Designing a minibinder for a Flavobacteriaceae carrier domain-containing protein

The target, a carrier domain-containing protein from Flavobacteriaceae: MFSFFENKKEKESSSSNEKSSLDIVKELVLRINEDIDTDKIKPEELLENLGLDSIKFMDILLSLEDILGMELEYFIEEIELSEIVRVEDLVNTIDKLKS

The starting binder: NKIRKILEVLEEAIDAFMSGDKEKAFEKFEEFFDLMEEEEESLDKIAEEFAKRSGMSKKRAERLIKLFVGAFLWAKNQ

Predicted starting complex, target first:
Amino acid sequence: MFSFFENKKEKESSSSNEKSSLDIVKELVLRINEDIDTDKIKPEELLENLGLDSIKFMDILLSLEDILGMELEYFIEEIELSEIVRVEDLVNTIDKLKS
Amino acid sequence: NKIRKILEVLEEAIDAFMSGDKEKAFEKFEEFFDLMEEEEESLDKIAEEFAKRSGMSKKRAERLIKLFVGAFLWAKNQ
């Protein structure tokens, strides 16, 4: 059977294919440190333990411009950068910017 | 050399900014722009060299520098 209509229903489960903010963070961290085990990229993990220094963190923020379709100067003042120390902090920040 | 010094000051400014030390970040960005003006270096050249040094793409390095140029000029006129 041609499953065009069933592809529409898989499209609803493909809203499970929409990138979560955690998935976005995982992709960005893997770009920085390709060898890292994705299982290590957990909400409670410290970003510094994933090899992120200040320059790499800034690179991630700049990469978010393309992902979110917005310029950094529009959202940088809404972010308290000193409070982003764990993966979950970055995930929550991205969730906030998506809304 | 002069480019290396400029890049070191830029890195210090970014470190301070990302750690939330806004006063130090402003001082370091001010020093960065003073050095750029004194040495008559182009922002494009600095972006290229920063990208090489940091591993950041040139596009993102240019964007970063443009962002801070704009923010600094705005703050200076306040």

All structures and binding effects here come from computation, not measurement.

Is predicted binding better with threonine in place of the binder's Met56? No, it is far worse. This loop methionine lies against the target's Asp59 and Leu62, and the mutant has no reliable placement. Threonine is probably too short and polar to cover the same surface. The starting binder remains the template, the best design so far, on which each trial builds.

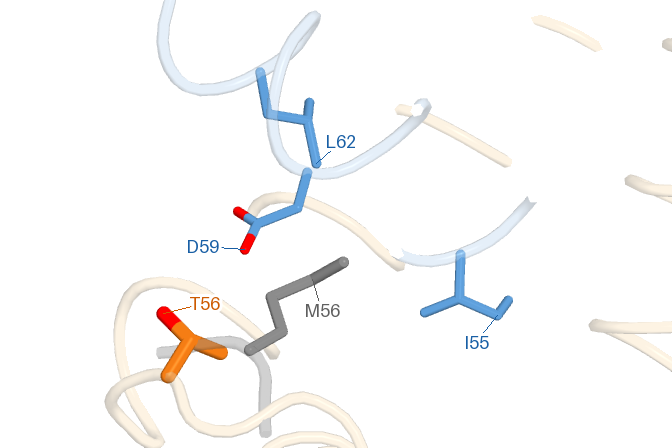
Threonine in place of Met56, overlaid on the template's pose near target Ile55, Asp59 and Leu62, with the old side chain gray, the new one orange and target residues blue. In every panel, a dashed line is a polar contact in that particular model; the text follows the consensus of the predictions, so the two can differ.

Does isoleucine in place of the binder's Asp15 improve predicted recognition of the target? No, recognition is about the same. Isoleucine, in helix 1, cannot keep the aspartate's hydrogen bond to target Ser54 and finds no lasting contact. The binder shifts, losing some packing but gaining hydrogen bonds to the target's backbone, which may compensate.

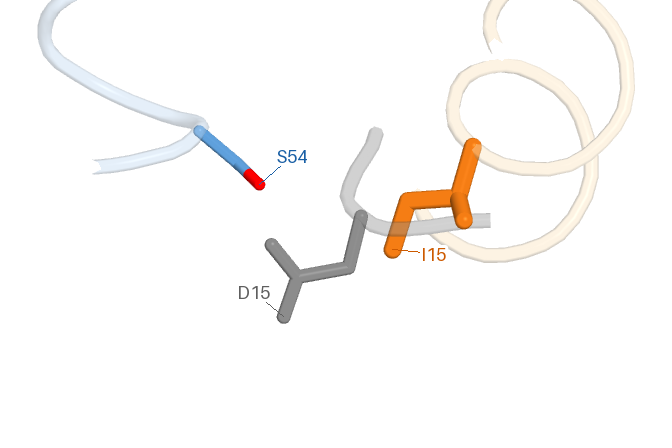
Isoleucine in place of Asp15, beside target Ser54.

What does phenylalanine in place of the binder's Arg60 do to the modelled interaction? It loosens it greatly. This helix 4 arginine forms a salt bridge with target Asp59 and rests on Leu62, though it lies near the like-charged target Arg31. The mutant cannot be placed with confidence, perhaps because its ring offers Asp59 no polar partner.

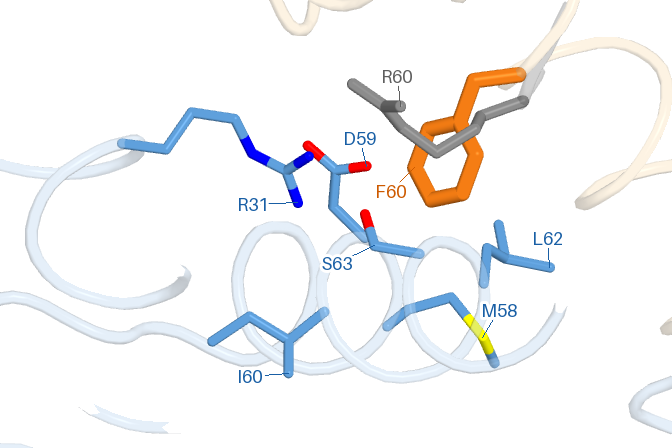
Phenylalanine in place of Arg60, overlaid on the template's pose near target Arg31, Asp59, Leu62 and Ser63.

Is binding expected to be better with valine in place of the binder's Phe17? No, it is worse. The ring reaches from helix 1 to the target's hydrophobic Ile76 and Leu81. With valine the binding position is uncertain, and the smaller side chain likely cannot span that patch.

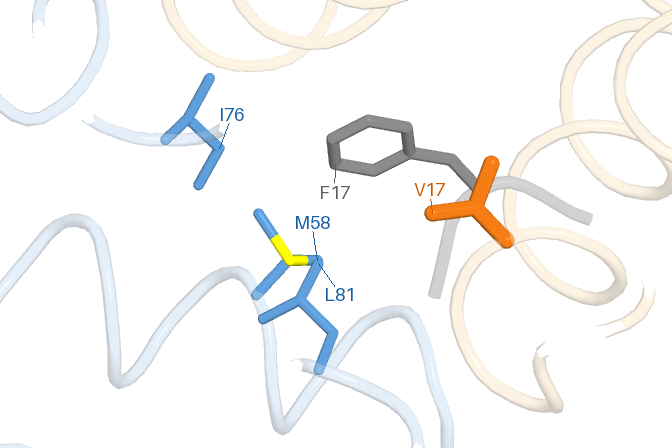
Valine in place of Phe17, with target Met58, Ile76 and Leu81.

Does isoleucine in place of the binder's Arg63 improve computed recognition? No, recognition worsens sharply. From helix 4, the arginine lies along target Leu62 and Glu65 and forms salt bridges with Glu65 and Glu73. No dependable complex emerges with isoleucine, which suggests that a hydrophobic group suits these acidic neighbors poorly.

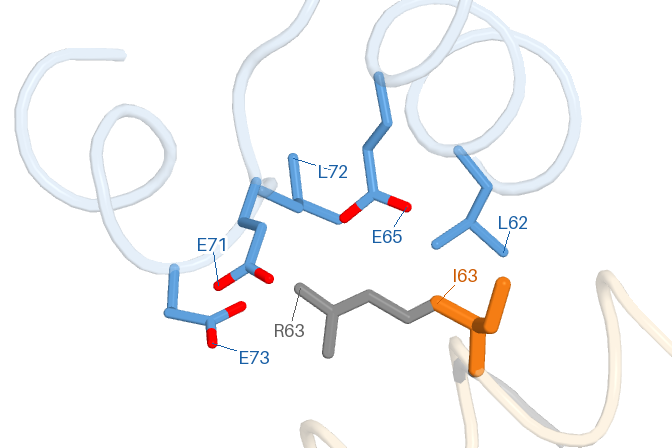
Isoleucine in place of Arg63, overlaid on the template's pose near target Leu62, Glu65 and Glu73.

What do alanine in place of the binder's Gly20 and tyrosine in place of its Arg63 do to the predicted interaction? They weaken it greatly, leaving the binder's position in doubt. The loop glycine only grazes target Ser82, whereas the arginine pairs with the target's glutamates. A bulky, largely hydrophobic ring among those acids is the likelier cause, but this trial cannot separate the mutations.

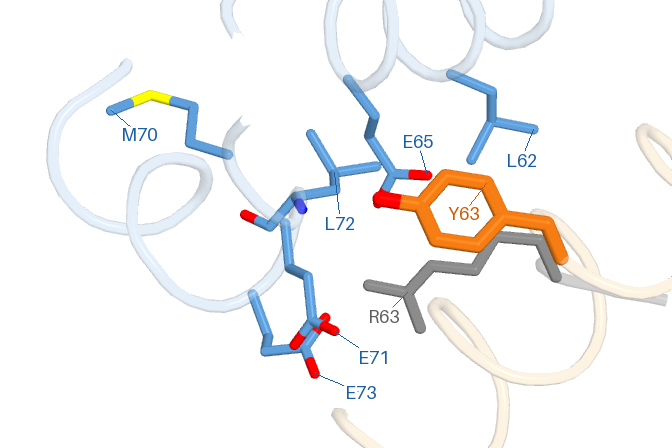
Tyrosine in place of Arg63, overlaid on the template's pose near target Leu62, Glu65 and Glu73.

Is modelled binding better with serine in place of the binder's Arg60 and lysine in place of its Arg63? No, it is essentially unchanged. Serine hydrogen-bonds to target Asp59 and avoids the repulsion from Arg31, but gives up the salt bridge and the contact with Leu62. Lysine pairs with target Glu65 and Asp66 instead of Glu65 and Glu73. Gains and losses may cancel, and the template stays.

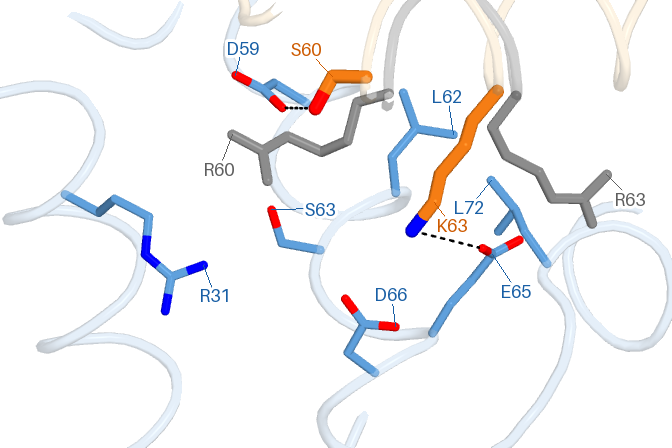
Serine in place of Arg60 and lysine in place of Arg63, with target Arg31, Asp59, Glu65 and Asp66.

Does histidine in place of the binder's Arg60 improve predicted recognition? Yes, by a large margin. Histidine trades the salt bridge to target Asp59 for a hydrogen bond, keeps Leu62, adds packing against Ser63 and sheds the repulsion from Arg31. The binder's Asp15 also settles against target Ser54. Phenylalanine and serine remove the positive charge too, so the advantage probably lies in a ring that both packs and hydrogen-bonds. This design becomes the template.

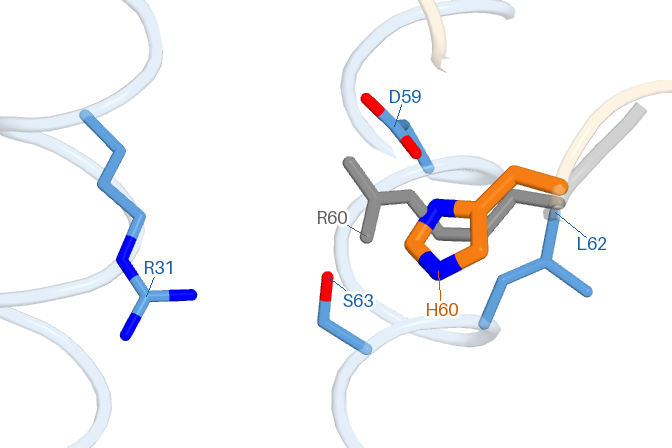
Histidine in place of Arg60, with target Arg31, Asp59, Leu62 and Ser63.

What does isoleucine in place of the binder's Leu67 do to the computed interaction? Nothing notable; the interaction holds. Leucine, in helix 4, touches target Leu72 and Glu73, while isoleucine touches only Leu72. Keeping the hydrophobic contact seems sufficient, but brings no gain.

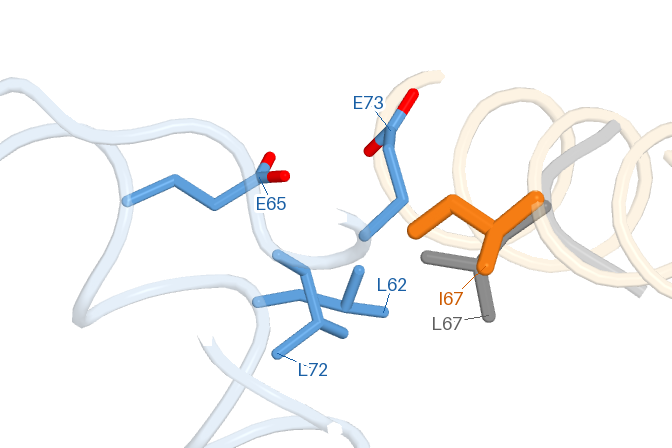
Isoleucine in place of Leu67, with target Leu72 and Glu73.

Is predicted binding better with valine in place of the binder's Met18? Better, yes. Like methionine, valine fits against target Ser54, Phe57 and Met58 from helix 1. It no longer reaches Leu81, and the binder's Phe17 loses touch with target Met58, but the backbone at position 18 now hydrogen-bonds to that of target Ser82. The shorter side chain may let the backbones approach. Val18 joins His60 in the template.

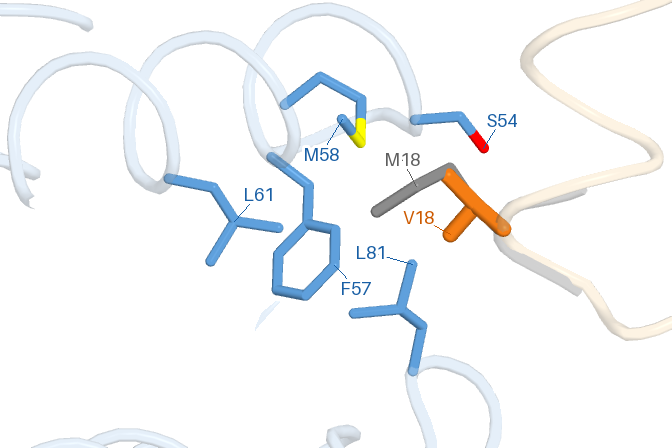
Valine in place of Met18, with target Ser54, Phe57, Met58 and Leu81.

Does histidine in place of the binder's Arg63 improve modelled recognition? No, it makes little difference. Hydrogen bonds to target Glu65 and Glu73 replace the salt bridges, and contact with Leu62 survives, while the binder's Phe68 slips off target Met58. A polar group can apparently serve here without a full positive charge.

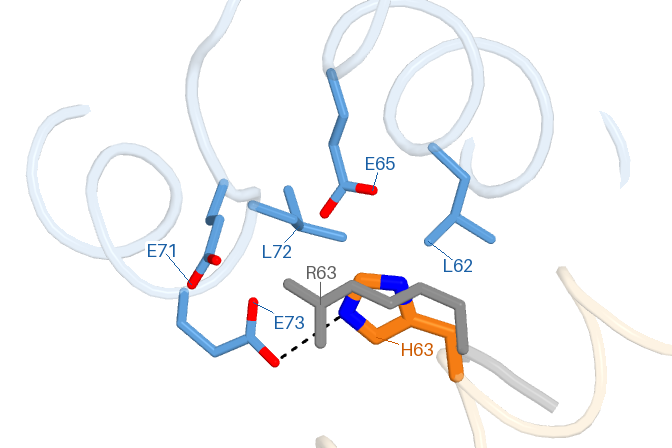
Histidine in place of Arg63, with target Leu62, Glu65 and Glu73.

What does glutamate in place of the binder's Arg63 do to the predicted interaction? It leaves it about the same. The salt bridges vanish, a negative charge sits near target Glu65, and the binder's Phe68 again leaves target Met58. The contacts do not explain this tolerance, though it suggests that this template can do without those bridges.

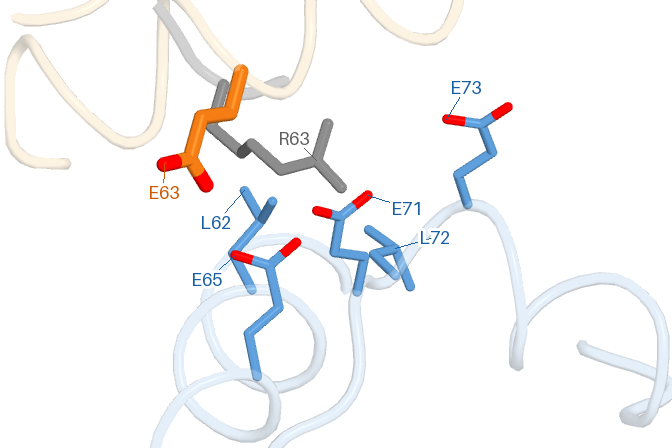
Glutamate in place of Arg63, with target Glu65, Glu71 and Glu73.

Is computed binding better with tyrosine in place of the binder's Ser54? No, it is much the same. The serine, in helix 3, only brushes target Ile55. Tyrosine rests against that residue, and the binder's Glu11 now does too. The binder's Ile14 and Phe50 already cover Ile55, so further packing may add little.

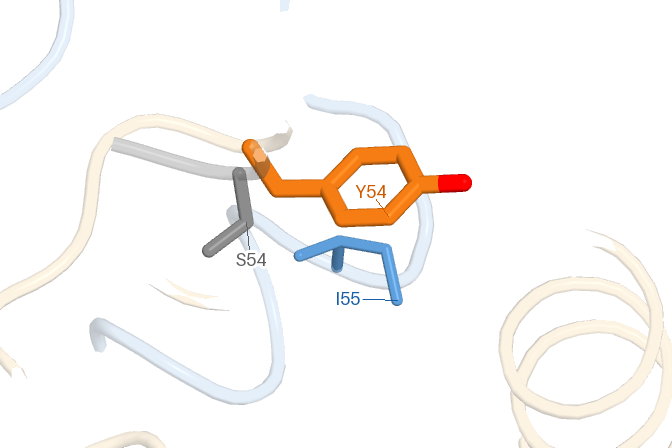
Tyrosine in place of the binder's Ser54, beside target Ile55.

Do alanine in place of the binder's Gly20 and leucine in place of its Phe68 improve predicted recognition? No, recognition hardly changes. Alanine, like glycine, just skims target Ser82, and leucine in helix 4 loses the ring's contact with target Met58. The binder's Glu11 gains target Ile55, while its Asp15 and Leu64 stop packing against target Ser54 and Leu62, respectively. Alanine's apparent harmlessness here points to tyrosine as the trouble in the earlier pair.

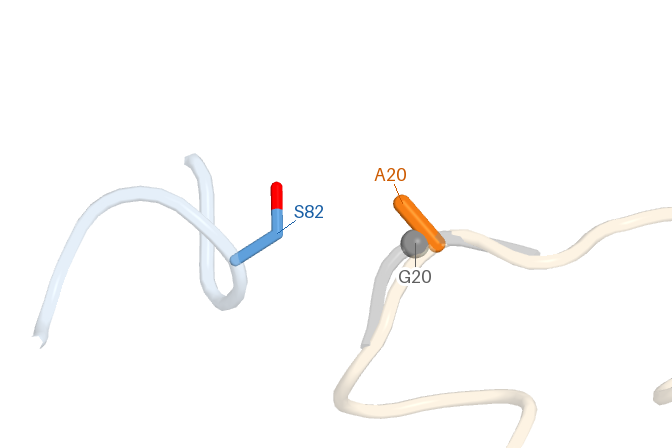
Alanine in place of Gly20, beside target Ser82.

What do lysine in place of the binder's Arg63 and valine in place of its Leu67 do to the modelled interaction? They tighten it. Lysine keeps the arginine's contacts with target Leu62, Glu65 and Glu73 and adds a salt bridge to Glu71. Valine covers target Leu72 and Glu73 as leucine does. A smaller neighbor may help lysine settle among the acids, but neither mutation is tested alone, so the credit belongs to the pair. Both enter the template.

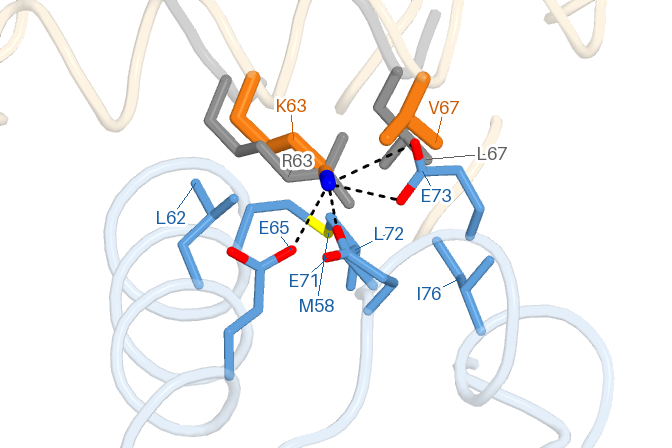
Lysine in place of Arg63 and valine in place of Leu67, with target Glu65, Glu71, Leu72 and Glu73.

Is binding expected to be better with isoleucine in place of the binder's Ser54 and arginine in place of its Lys59? No, it is worse. Both original residues make only glancing contact. Isoleucine now lies against target Ile55, and arginine, in helix 4, forms a salt bridge with target Asp66. These favorable-looking contacts do not explain the decline, and neither mutation can be singled out.

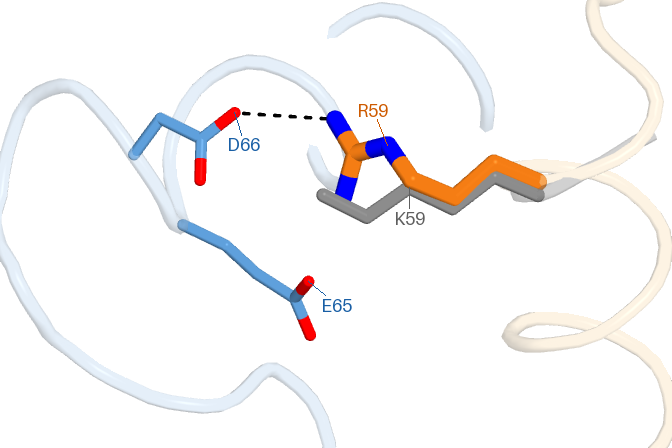
Arginine in place of Lys59, with target Glu65 and Asp66.

Do aspartate in place of the binder's Lys63 and lysine in place of its Val67 improve computed recognition? No, recognition worsens. Aspartate gives up the salt bridges and brings a like charge near target Glu65. The new lysine keeps valine's contacts, reaches target Leu62 and pairs with Glu65 and Glu73, but the binder's Phe17 loses target Ile76. Since glutamate at 63 is tolerated in an earlier template, repulsion alone is a doubtful explanation, and either mutation may contribute.

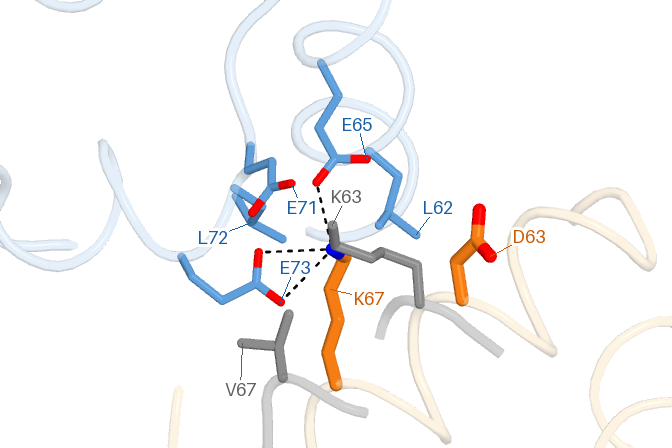
Aspartate in place of Lys63 and lysine in place of Val67, with target Leu62, Glu65, Leu72 and Glu73.

What does asparagine in place of the binder's His60 do to the predicted interaction? It loosens it. Asparagine keeps the hydrogen bond to target Asp59 and the contact with Leu62, but hydrogen-bonds to Ser63 instead of packing against it. The binder's Lys63 also abandons target Glu71 and Glu73 for Asp66. The histidine ring may help seat helix 4 in a way that hydrogen bonds alone do not.

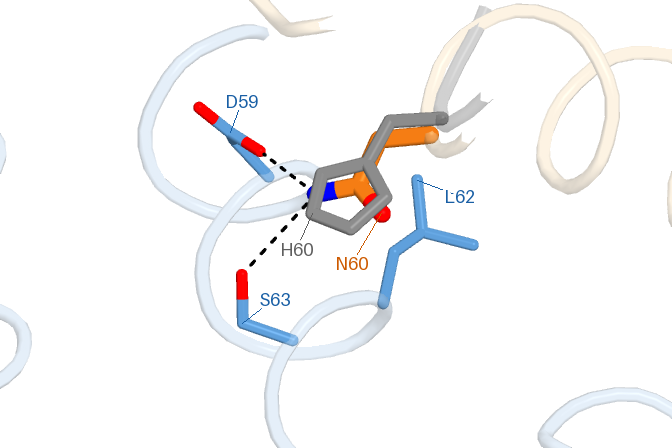
Asparagine in place of His60, with target Asp59, Leu62 and Ser63.

Is modelled binding better with methionine in place of the binder's Phe68? No, it is about level. Phenylalanine rests on target Met58, whereas methionine only brushes Met58 and Ile76. The binder's Val67 gains target Ile76 as its Leu64 loses target Leu62, perhaps an even trade, and the template stays.

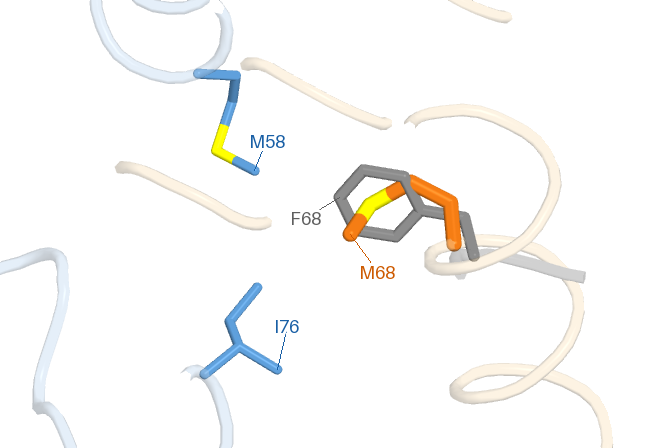
Methionine in place of Phe68, with target Met58 and Ile76.

The best design overall carries Val18, His60, Lys63 and Val67. It has a confidently modelled interface and is predicted to bind far better than the starting binder.

Its sequence: NKIRKILEVLEEAIDAFVSGDKEKAFEKFEEFFDLMEEEEESLDKIAEEFAKRSGMSKKHAEKLIKVFVGAFLWAKNQ

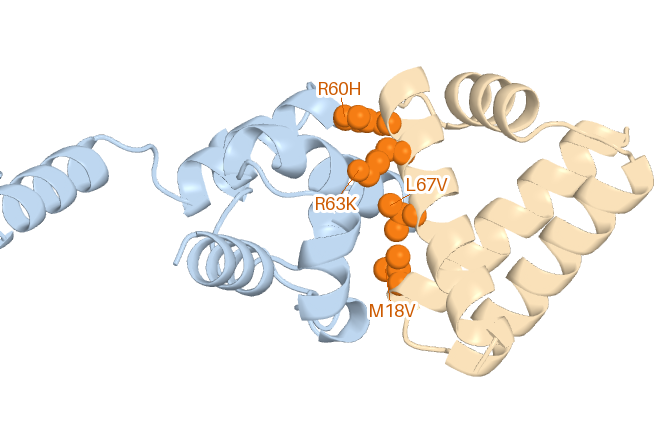
The whole final complex, with the target pale blue, the binder pale orange and the side chains that differ from the start as orange spheres.

What, then, does this target want? The predictions favor hydrophobic coverage of its helical face: the binder's Ile14 and Phe50 on target Ile55, Phe17 on Ile76 and Leu81, Leu64 on Met58 and Leu62, and Val67 on Leu72. They favor a large side chain at binder position 17, a long one at 56 and a compact valine at 18, where the backbone meets target Ser82. Binder positions 15 and 68 appear more forgiving.

Among the target's acids, the predictions favor polar side chains that also pack. Histidine at binder position 60, against target Asp59, Leu62 and Ser63, gives the largest computed gain. Lysine at 63, paired with valine at 67, suits target Glu65, Glu71 and Glu73. The predictions argue against shortening the binder's Phe17 or Met56, against phenylalanine or asparagine at 60, against isoleucine and probably tyrosine at 63, and against combining aspartate at 63 with lysine at 67. Extra contacts from binder positions 54 and 59 bring no predicted benefit.